# Nanobody design against a Chloroflexota peptidase A2 domain protein

The target is a peptidase A2 domain-containing protein from Chloroflexota, and the binder is a 121-residue nanobody. All structures and binding effects described here are predictions rather than measurements.

Target sequence: MTAIYTFNYDTSYNPSIPSVDLEIGPALGEMAMELKAVVDSGADASLVPIHYLQQLGARRSRKAWMRGTTGERVLVDLYAVAIRIGPYQQGLLDVVGTTIDDEVIIGRDVLNHLTVTLNGPASVVELLA

Starting nanobody: EVQLVESGGGLVQPGGSLRLSCAASGRTFGIRGNGWFRQAPGKGRELVASIIAKNGITYYPDSVEGRFTISRDNAKRMVYLQMNSLRAEDTAVYYCAALARLSGTDYEVYWGQGTQVTVSS

A model of the two together, with the target as the first chain:
């Protein structure tokens, strides 16, 4: 039996942006916080501002290099978290801790596990379970 | 396009203080946040301070926590780095950075030219 879960677009943006409610906690732990997360199929990895990760007590798992749009390399920290989006749960996910932006982004590292519909006319994101 | 110009670098004794300034000009529309990075010879650039434009939240790595403070004056289009209790290992070229989101995870990072900070007795 397939269930459809829906999430409203975030209307604080103009035009409004596809987003989901993301529950997040320390890796292998309980969810401790709910955030709005932008759905971004153009992103290789999911991004979470470090101040949320510090608030969660999320453990820094390792460092990695990210390549910027102009070819520069920047050393970033990865943090181990657990997430839930509707019916989908993942007890261990490495997210990129970001420092200069407050946006939470769900990228293909998560989206590739989901069937997601961007229903623009209804301004909702639909997930199939 | 955003232009960033750093100033305030120089020679300082260990334990001393220095304040770096970063003037922004050009198209500052869409700037999501600002950071200060440093680069010592033979090493990559490392972040030493950042500030989120939307809410003013700051971040510092352990190596400078409690010693460095970033601040932003939107009216003057200035970003500052107050560096206290300076150590020899803080010697580096310091770069101001501004982050603009273009689309998705496409970010453009604008850099200044850098300003040298040398901590030496």
């Amino acid at each position: 039996m397939t269930a459809i879960y829906t999430f409203n677009y975030d209307t604080s943006y103009n035009p409004s942006i596809p987003s989901v409610d993301l529950e997040i906690g320390p890796a292998l732990g309980e969810m401790a916080m709910e955030l709005k997360a932008v759905v971004d199929s153009g992103a290789d990895a999911s991004l979470v501002p470090i101040h949320y990760l510090q608030q969660l007590g999320a453990r820094r798992s390792r460092k990695a290099w990210m390549r910027g749009t102009t070819g520069e390399r920047v050393l970033v920290d990865l943090y181990a978290v657990a997430i839930r989006i509707g019916p989908y749960q993942q007890g261990l996910l490495d997210v990129v801790g970001t420092t200069i932006d407050d946006e939470v982004i769900i990228g293909r590292d998560v989206l590739n596990h989901l069937t997601v519909t961007l229903n623009g006319p209804a301004s909702v994101v639909e997930l199939l379970a | 396009e955003v232009q960033l110009v750093e100033s305030g670098g120089g020679l300082v004794q260990p334990g001393g203080s220095l304040r770096l300034s970063c003037a922004a000009s050009g198209r500052t529309f869409g700037i999501r946040g600002n950071g200060w990075f440093r680069q010592a010879p033979g090493k990559g650039r490392e972040l030493v301070a950042s500030i989120i434009a939307k809410n003013g939240i700051t971040y510092y790595p352990d190596s400078v926590e409690g010693r460095f403070t970033i601040s932003r004056d939107n009216a003057k289009r200035m970003v500052y780095l107050q560096m206290n209790s300076l150590r020899a290992e803080d010697t580096a070229v310091y770069y101001c950075a501004a982050l603009a989101r273009l689309s998705g995870t496409d970010y453009e990072v604008y850099w200044g030219q850098g300003t040298q900070v040398t901590v030496s007795s």

Numbering is sequential along each chain, with no antibody scheme. Residues belong to the binder unless marked as the target's.

The starting design sits over the target loop from Thr99 to Glu103. Framework Phe37 and CDR3 Leu99 pack against target Ile100, while framework Leu47 and CDR2 Ser50 and Tyr59 meet target Thr99. CDR1 Arg32 forms salt bridges with target Asp101 and Glu103, and CDR3 Arg101 also pairs with the latter. In CDR2, Tyr59 and Ile57 reach Ile50 and His51 of a neighboring target helix. This design is the first lead.

## Tyrosine 59 to phenylalanine and tyrosine 107 to arginine

When these mutations are introduced, predicted binding improves greatly. Phe59 keeps the packing on target Ile50 and Thr99. In CDR3, Tyr107 offered a backbone hydrogen bond to target Thr69, whereas Arg107 forms salt bridges with target Asp101 and Glu103. Gly33 also gains a backbone hydrogen bond to target Ile100, and framework Arg45 reaches target Glu72 and Leu75. Charge pairing plausibly drives the gain, though neither mutation is tested alone. This mutant becomes the current lead.

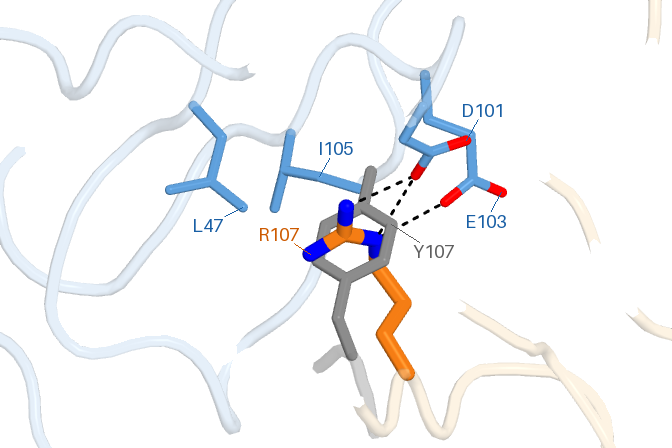
Tyrosine 107 to arginine near target Asp101 and Glu103, with the old side chain gray, the new one orange and target residues blue. Dashes in these pictures mark polar contacts in a single prediction; the text counts only contacts that most of the models share.

## Asparagine 34 to lysine, serine 50 to arginine and arginine 101 to histidine

The model's output for this trio is severely impaired binding, with no reliable pose. In the current lead, Asn34 grazes target Ile100, Ser50 hydrogen-bonds to the target Thr99 backbone, and Arg101 contacts target Tyr13 and Glu103. Two long cations may crowd the loop, while mostly neutral histidine is a poor substitute in a salt bridge.

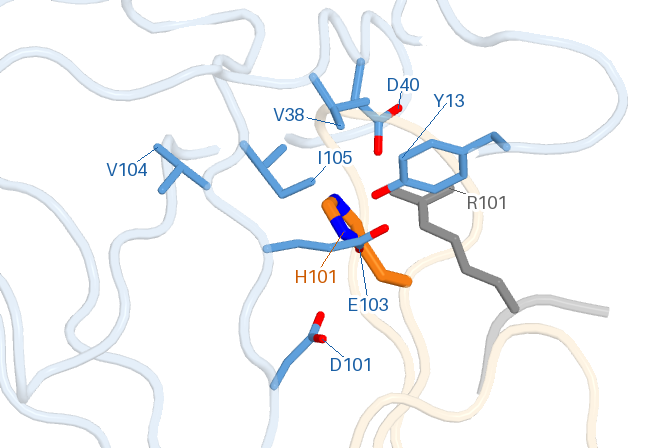
Arginine 101 to histidine near target Tyr13, Asp40 and Glu103.

## Arginine 32 to lysine and leucine 99 to tyrosine

Given this pair, the model expects greatly diminished binding and cannot place the nanobody confidently. Lysine keeps the charge but lacks the broad guanidinium group with which Arg32 bridges target Asp101 and Glu103. Tyrosine may be too bulky where Leu99 meets target Ile100 and Asp101. Either could be responsible.

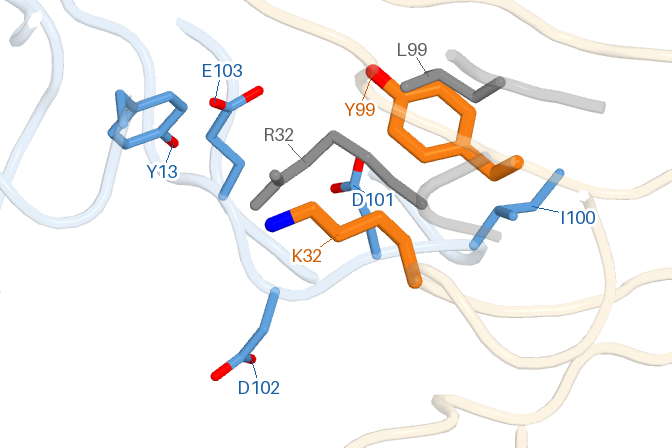
Arginine 32 to lysine and leucine 99 to tyrosine near target Ile100, Asp101 and Glu103.

## Arginine 32 to glutamate, phenylalanine 59 to leucine and arginine 107 to serine

Predicted binding under these mutations is badly impaired, and no dependable pose emerges. Both arginines pair with target Asp101 and Glu103, so removing them and adding an acid probably turns attraction into repulsion. Leucine also removes the ring resting on target Ile50 and Thr99.

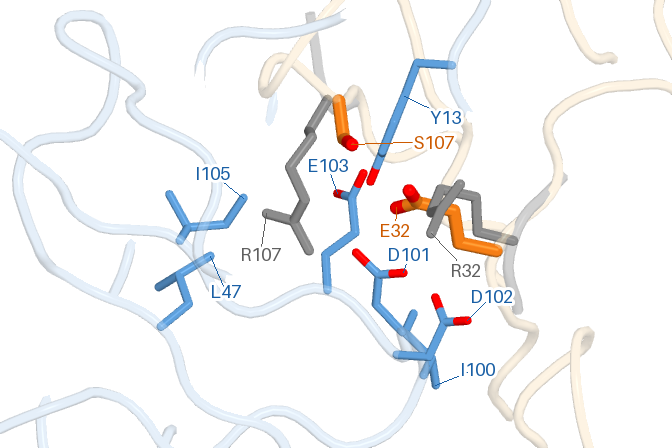
Arginine 107 to serine and arginine 32 to glutamate near target Asp101 and Glu103.

## Threonine 105 to isoleucine and arginine 107 to glutamine

Per the model, binding moves sharply downward from the current lead, leaving the pose uncertain. CDR3 Thr105 touches target Ile17, which seems a reasonable partner for isoleucine. The likelier cost is neutral glutamine, which cannot reproduce Arg107's salt bridges.

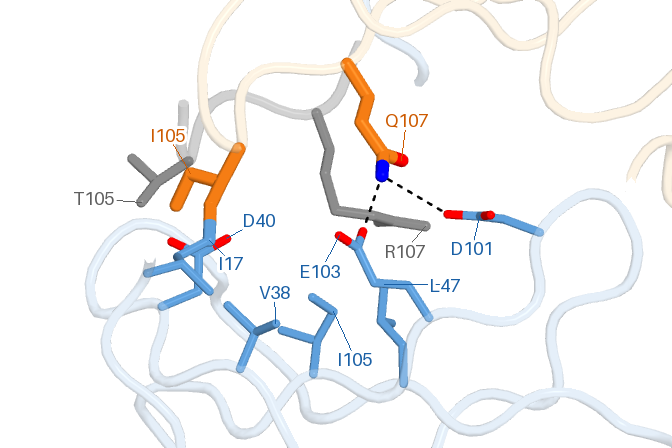
Arginine 107 to glutamine and threonine 105 to isoleucine near target Ile17, Asp101 and Glu103.

## Isoleucine 51 to threonine and arginine 101 to tyrosine

When this pair enters the current lead, predicted binding declines steeply and no trustworthy pose remains. Ile51 only brushes target Ile100, so any effect there may come through CDR2's own packing. Tyrosine might still lie against target Tyr13, but it lacks Arg101's charge for target Glu103.

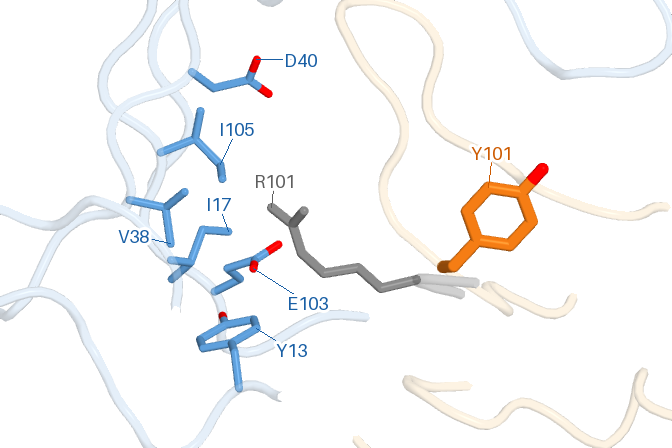
Arginine 101 to tyrosine near target Tyr13 and Glu103.

## Arginine 32 to glycine, glycine 33 to threonine and serine 50 to aspartate

The model returns heavily impaired binding, without a settled pose. Glycine removes Arg32's salt bridges, and branched threonine may disturb the backbone hydrogen bond from position 33 to target Ile100. Aspartate puts a negative charge where Ser50 fits against target Thr99 and Ile100.

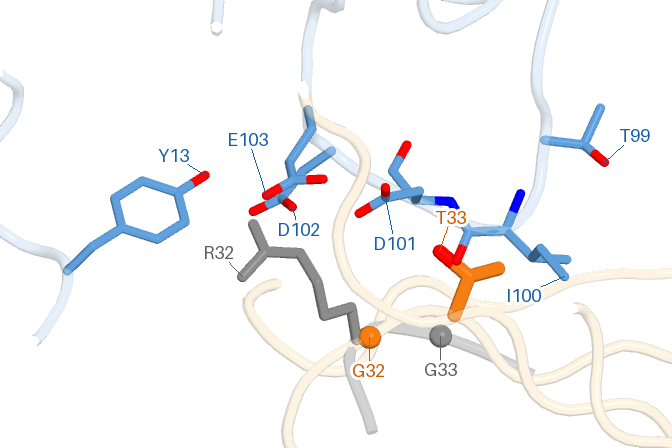
Arginine 32 to glycine and glycine 33 to threonine near target Ile100, Asp101 and Glu103.

## Arginine 32 to tyrosine and leucine 99 to arginine

Given these mutations, expected binding is much diminished and the placement is unreliable. Moving the positive charge from position 32 to 99 preserves the net charge. However, it gives up existing salt bridges and replaces Leu99's hydrophobic contact with target Ile100, suggesting that location matters as well as charge.

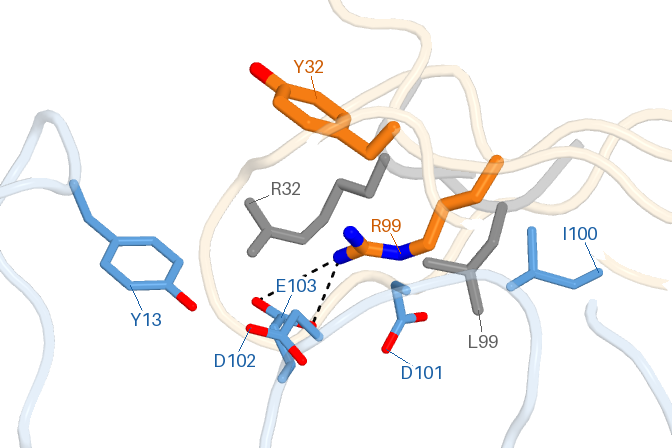
Arginine 32 to tyrosine and leucine 99 to arginine near target Ile100, Asp101 and Glu103.

## Isoleucine 57 to leucine and glutamate 108 to phenylalanine

Modelled binding under this pair is strongly impaired, with no convincing pose. Ile57 rests on target His51, and leucine is a conservative replacement. CDR3 Glu108 has no consistent target contact. The contacts do not explain this loss, although phenylalanine could alter CDR3's shape.

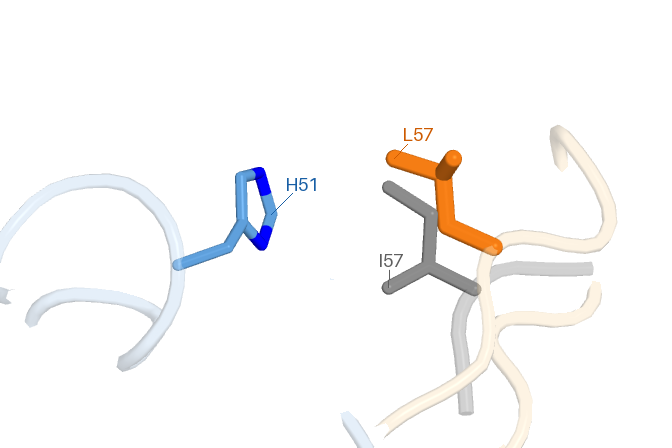
Isoleucine 57 to leucine beside target His51.

## Serine 50 to aspartate and arginine 107 to threonine

Per the model, binding falls far below the current lead, and the pose is unresolved. Aspartate cannot donate a side-chain hydrogen bond to the target Thr99 backbone as serine can. Threonine forfeits Arg107's salt bridges, and both mutations make the binder more negative opposite an acidic loop.

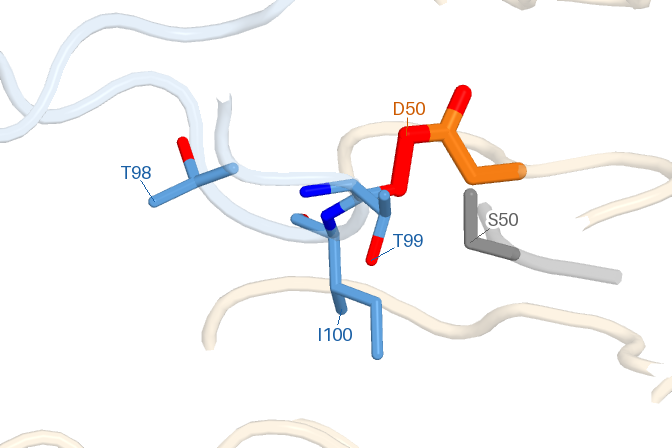
Serine 50 to aspartate near target Thr98, Thr99 and Ile100.

## Glycine 33 to tyrosine, glycine 35 to alanine and arginine 101 to asparagine

When these three are introduced, predicted binding declines severely and the model finds no firm pose. Both CDR1 glycines lie near target Ile100, where added bulk, especially a ring, may not fit. Asparagine also loses Arg101's salt bridge to target Glu103.

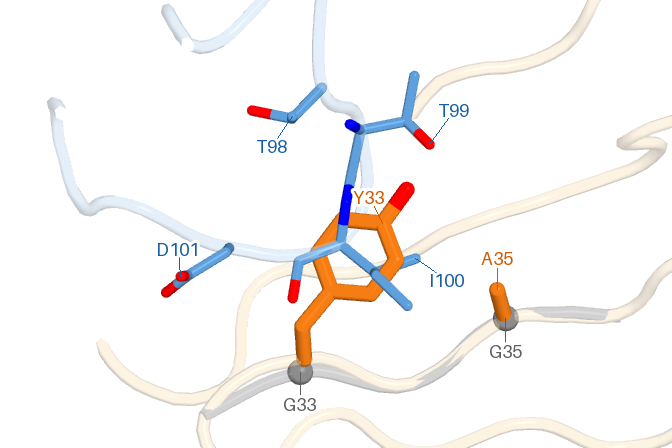
Glycine 33 to tyrosine and glycine 35 to alanine near target Thr99, Ile100 and Asp101.

## Arginine 32 to phenylalanine and serine 50 to glycine

The model's output is greatly impaired binding, although a pose survives. Phe32 merely skims target Ile100, where Arg32 paired with target Asp101 and Glu103. Gly50 loses the hydrogen bond and hardly reaches target Thr99 and Ile100. Both polar anchors disappear with little in return, which probably explains the drop.

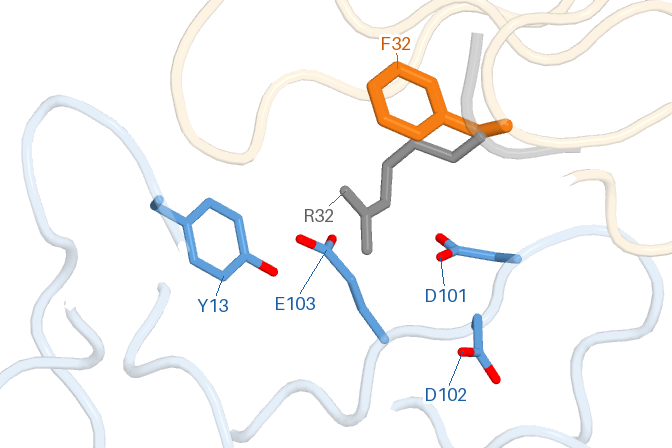
Arginine 32 to phenylalanine near target Asp101, Asp102 and Glu103.

## Arginine 32 to phenylalanine, isoleucine 57 to histidine and glutamate 108 to threonine

Given this trio, the model expects far weaker binding and offers no reliable pose. Phenylalanine again removes Arg32's charge, while histidine makes the contact with target His51 more polar. Glu108 has no steady target contact to lose, and its role cannot be separated.

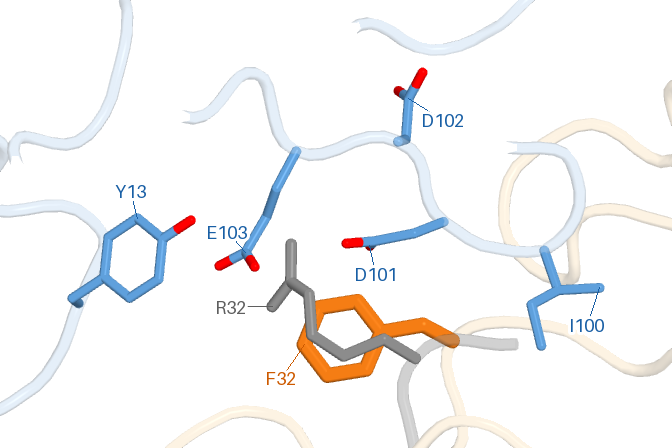
Arginine 32 to phenylalanine near target Ile100, Asp101 and Glu103.

## Glycine 33 to serine, alanine 53 to valine and isoleucine 57 to leucine

Predicted binding under these mutations is greatly improved, and the pose shifts. Ser33 packs against target Ile100 and Asp101, replacing glycine's backbone hydrogen bond. Leu57 extends the contact with target His51 to Tyr52 and Gln55. CDR2 position 53 makes no steady contact before or after.

Ser50 gains a hydrogen bond to target His51, and Phe37 packs on target Ile100. Arg32 gives up both salt bridges to lie against target Asp102, so broader packing appears to outweigh those charge pairs. Leu57 also appeared in a much weaker mutant, so its value may depend on its companions. This mutant becomes the current lead.

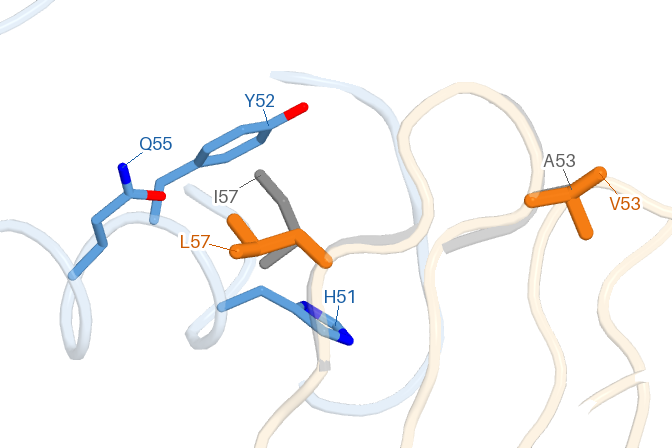
Isoleucine 57 to leucine and alanine 53 to valine, with target His51, Tyr52 and Gln55.

## Serine 33 to tyrosine, alanine 97 to tyrosine and arginine 107 to histidine

Per the model, binding moves steeply downward, with no confident placement. Ser33 fits against target Ile100 and CDR3 Ala97 just reaches it, so two rings probably overfill the space. Histidine is unlikely to sustain Arg107's remaining salt bridge, to target Asp101.

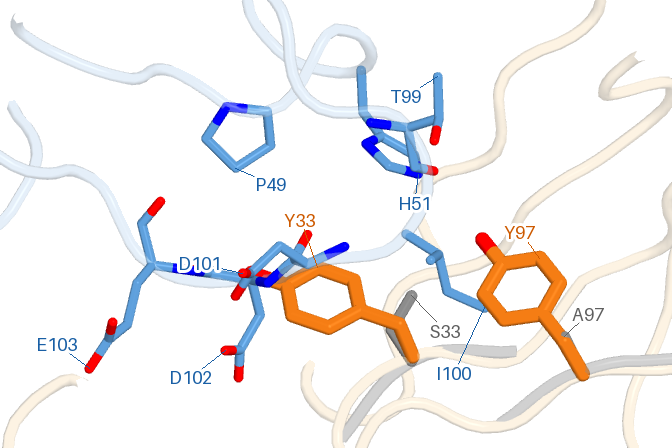
Serine 33 to tyrosine and alanine 97 to tyrosine near target Thr99, Ile100 and Asp101.

## Threonine 105 to histidine and aspartate 106 to serine

When this pair is introduced, predicted binding improves. Thr105 has no steady contact in the shifted pose, whereas His105 packs on target Ile17 and hydrogen-bonds to target Glu103. Position 106 has no consistent contact either way, but removing its negative charge may help near the acidic loop. Arg101 gains a salt bridge to target Asp102. Both mutations are carried into the current lead.

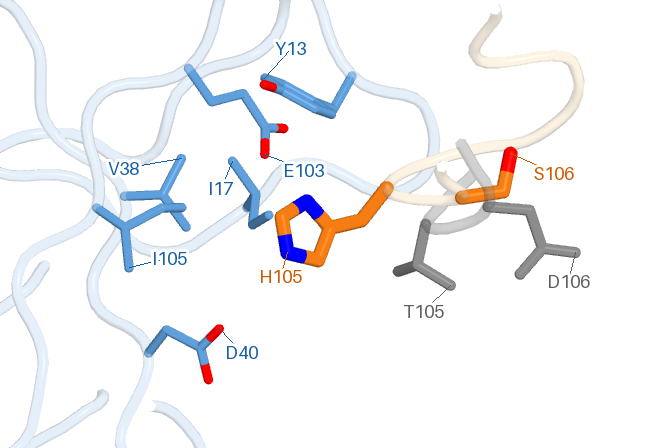
Threonine 105 to histidine and aspartate 106 to serine, with target Ile17, Asp40 and Glu103.

## Serine 33 to glycine and leucine 57 to isoleucine

The model reports much poorer binding for this double reversion, and the pose shifts. Gly33 regains its backbone hydrogen bond and Arg32 its salt bridges. However, Ile57 touches only target His51, losing target Tyr52, while the Ser50 bond to target His51 and Phe37's packing disappear. Val53 is still present, so Ser33, Leu57 or both appear to support the favored pose.

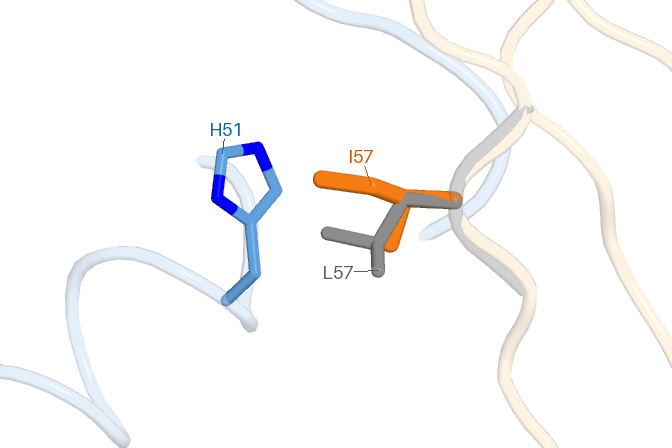
Leucine 57 to isoleucine beside target His51.

## Serine 33 to proline and leucine 99 to histidine

Given these mutations, expected binding is sharply diminished. Pro33 loses serine's contacts with target Ile100 and Asp101, while His99 keeps leucine's partners with a more polar side chain. Arg101 loses its salt bridge to target Asp101, Tyr60 its backbone hydrogen bond to target Gln54, and Arg32 its contact with target Asp102. New contacts from Asn34, Ile52 and Ala97 apparently do not compensate.

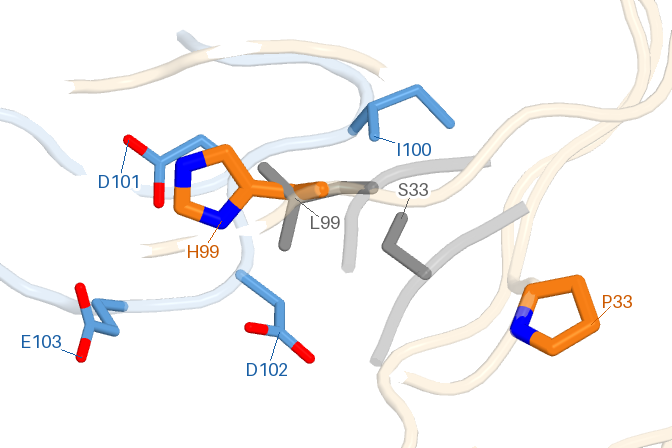
Leucine 99 to histidine and serine 33 to proline near target Ile100, Asp101 and Asp102.

## The final design and what the target wants

The best design carries Ser33, Val53, Leu57, Phe59, His105, Ser106 and Arg107. It has a confidently modelled interface and is predicted to bind far better than the start.

Final nanobody: EVQLVESGGGLVQPGGSLRLSCAASGRTFGIRSNGWFRQAPGKGRELVASIIVKNGLTFYPDSVEGRFTISRDNAKRMVYLQMNSLRAEDTAVYYCAALARLSGHSREVYWGQGTQVTVSS

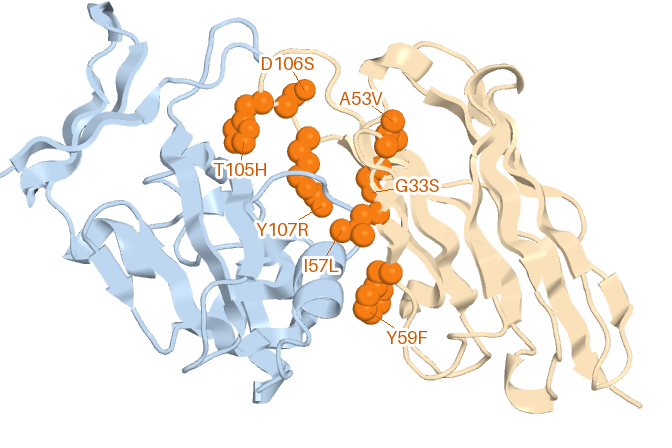
The final complex, with the target pale blue, the binder pale orange and side chains that differ from the start as orange spheres.

The predictions favor positive charge facing the target's acidic loop: Arg101 pairs with target Asp101, Asp102 and Glu103, and Arg107 with target Asp101. Arg32 is worth keeping even without its salt bridges, and His105 links target Ile17 and Glu103. Around target Thr99 and Ile100, they favor hydrophobic Phe37, Leu47 and Leu99 alongside small serines at 33 and 50. Along the target helix, they favor packing from Ile52, Leu57 and Phe59, with hydrogen bonds from Ser50, Asn55 and the Tyr60 backbone.

The predictions disfavor replacing those three arginines, putting acids at 32 or 50, making position 99 polar, and crowding target Ile100 with large side chains. Every mutant changes several residues, so these preferences are inferred from combinations.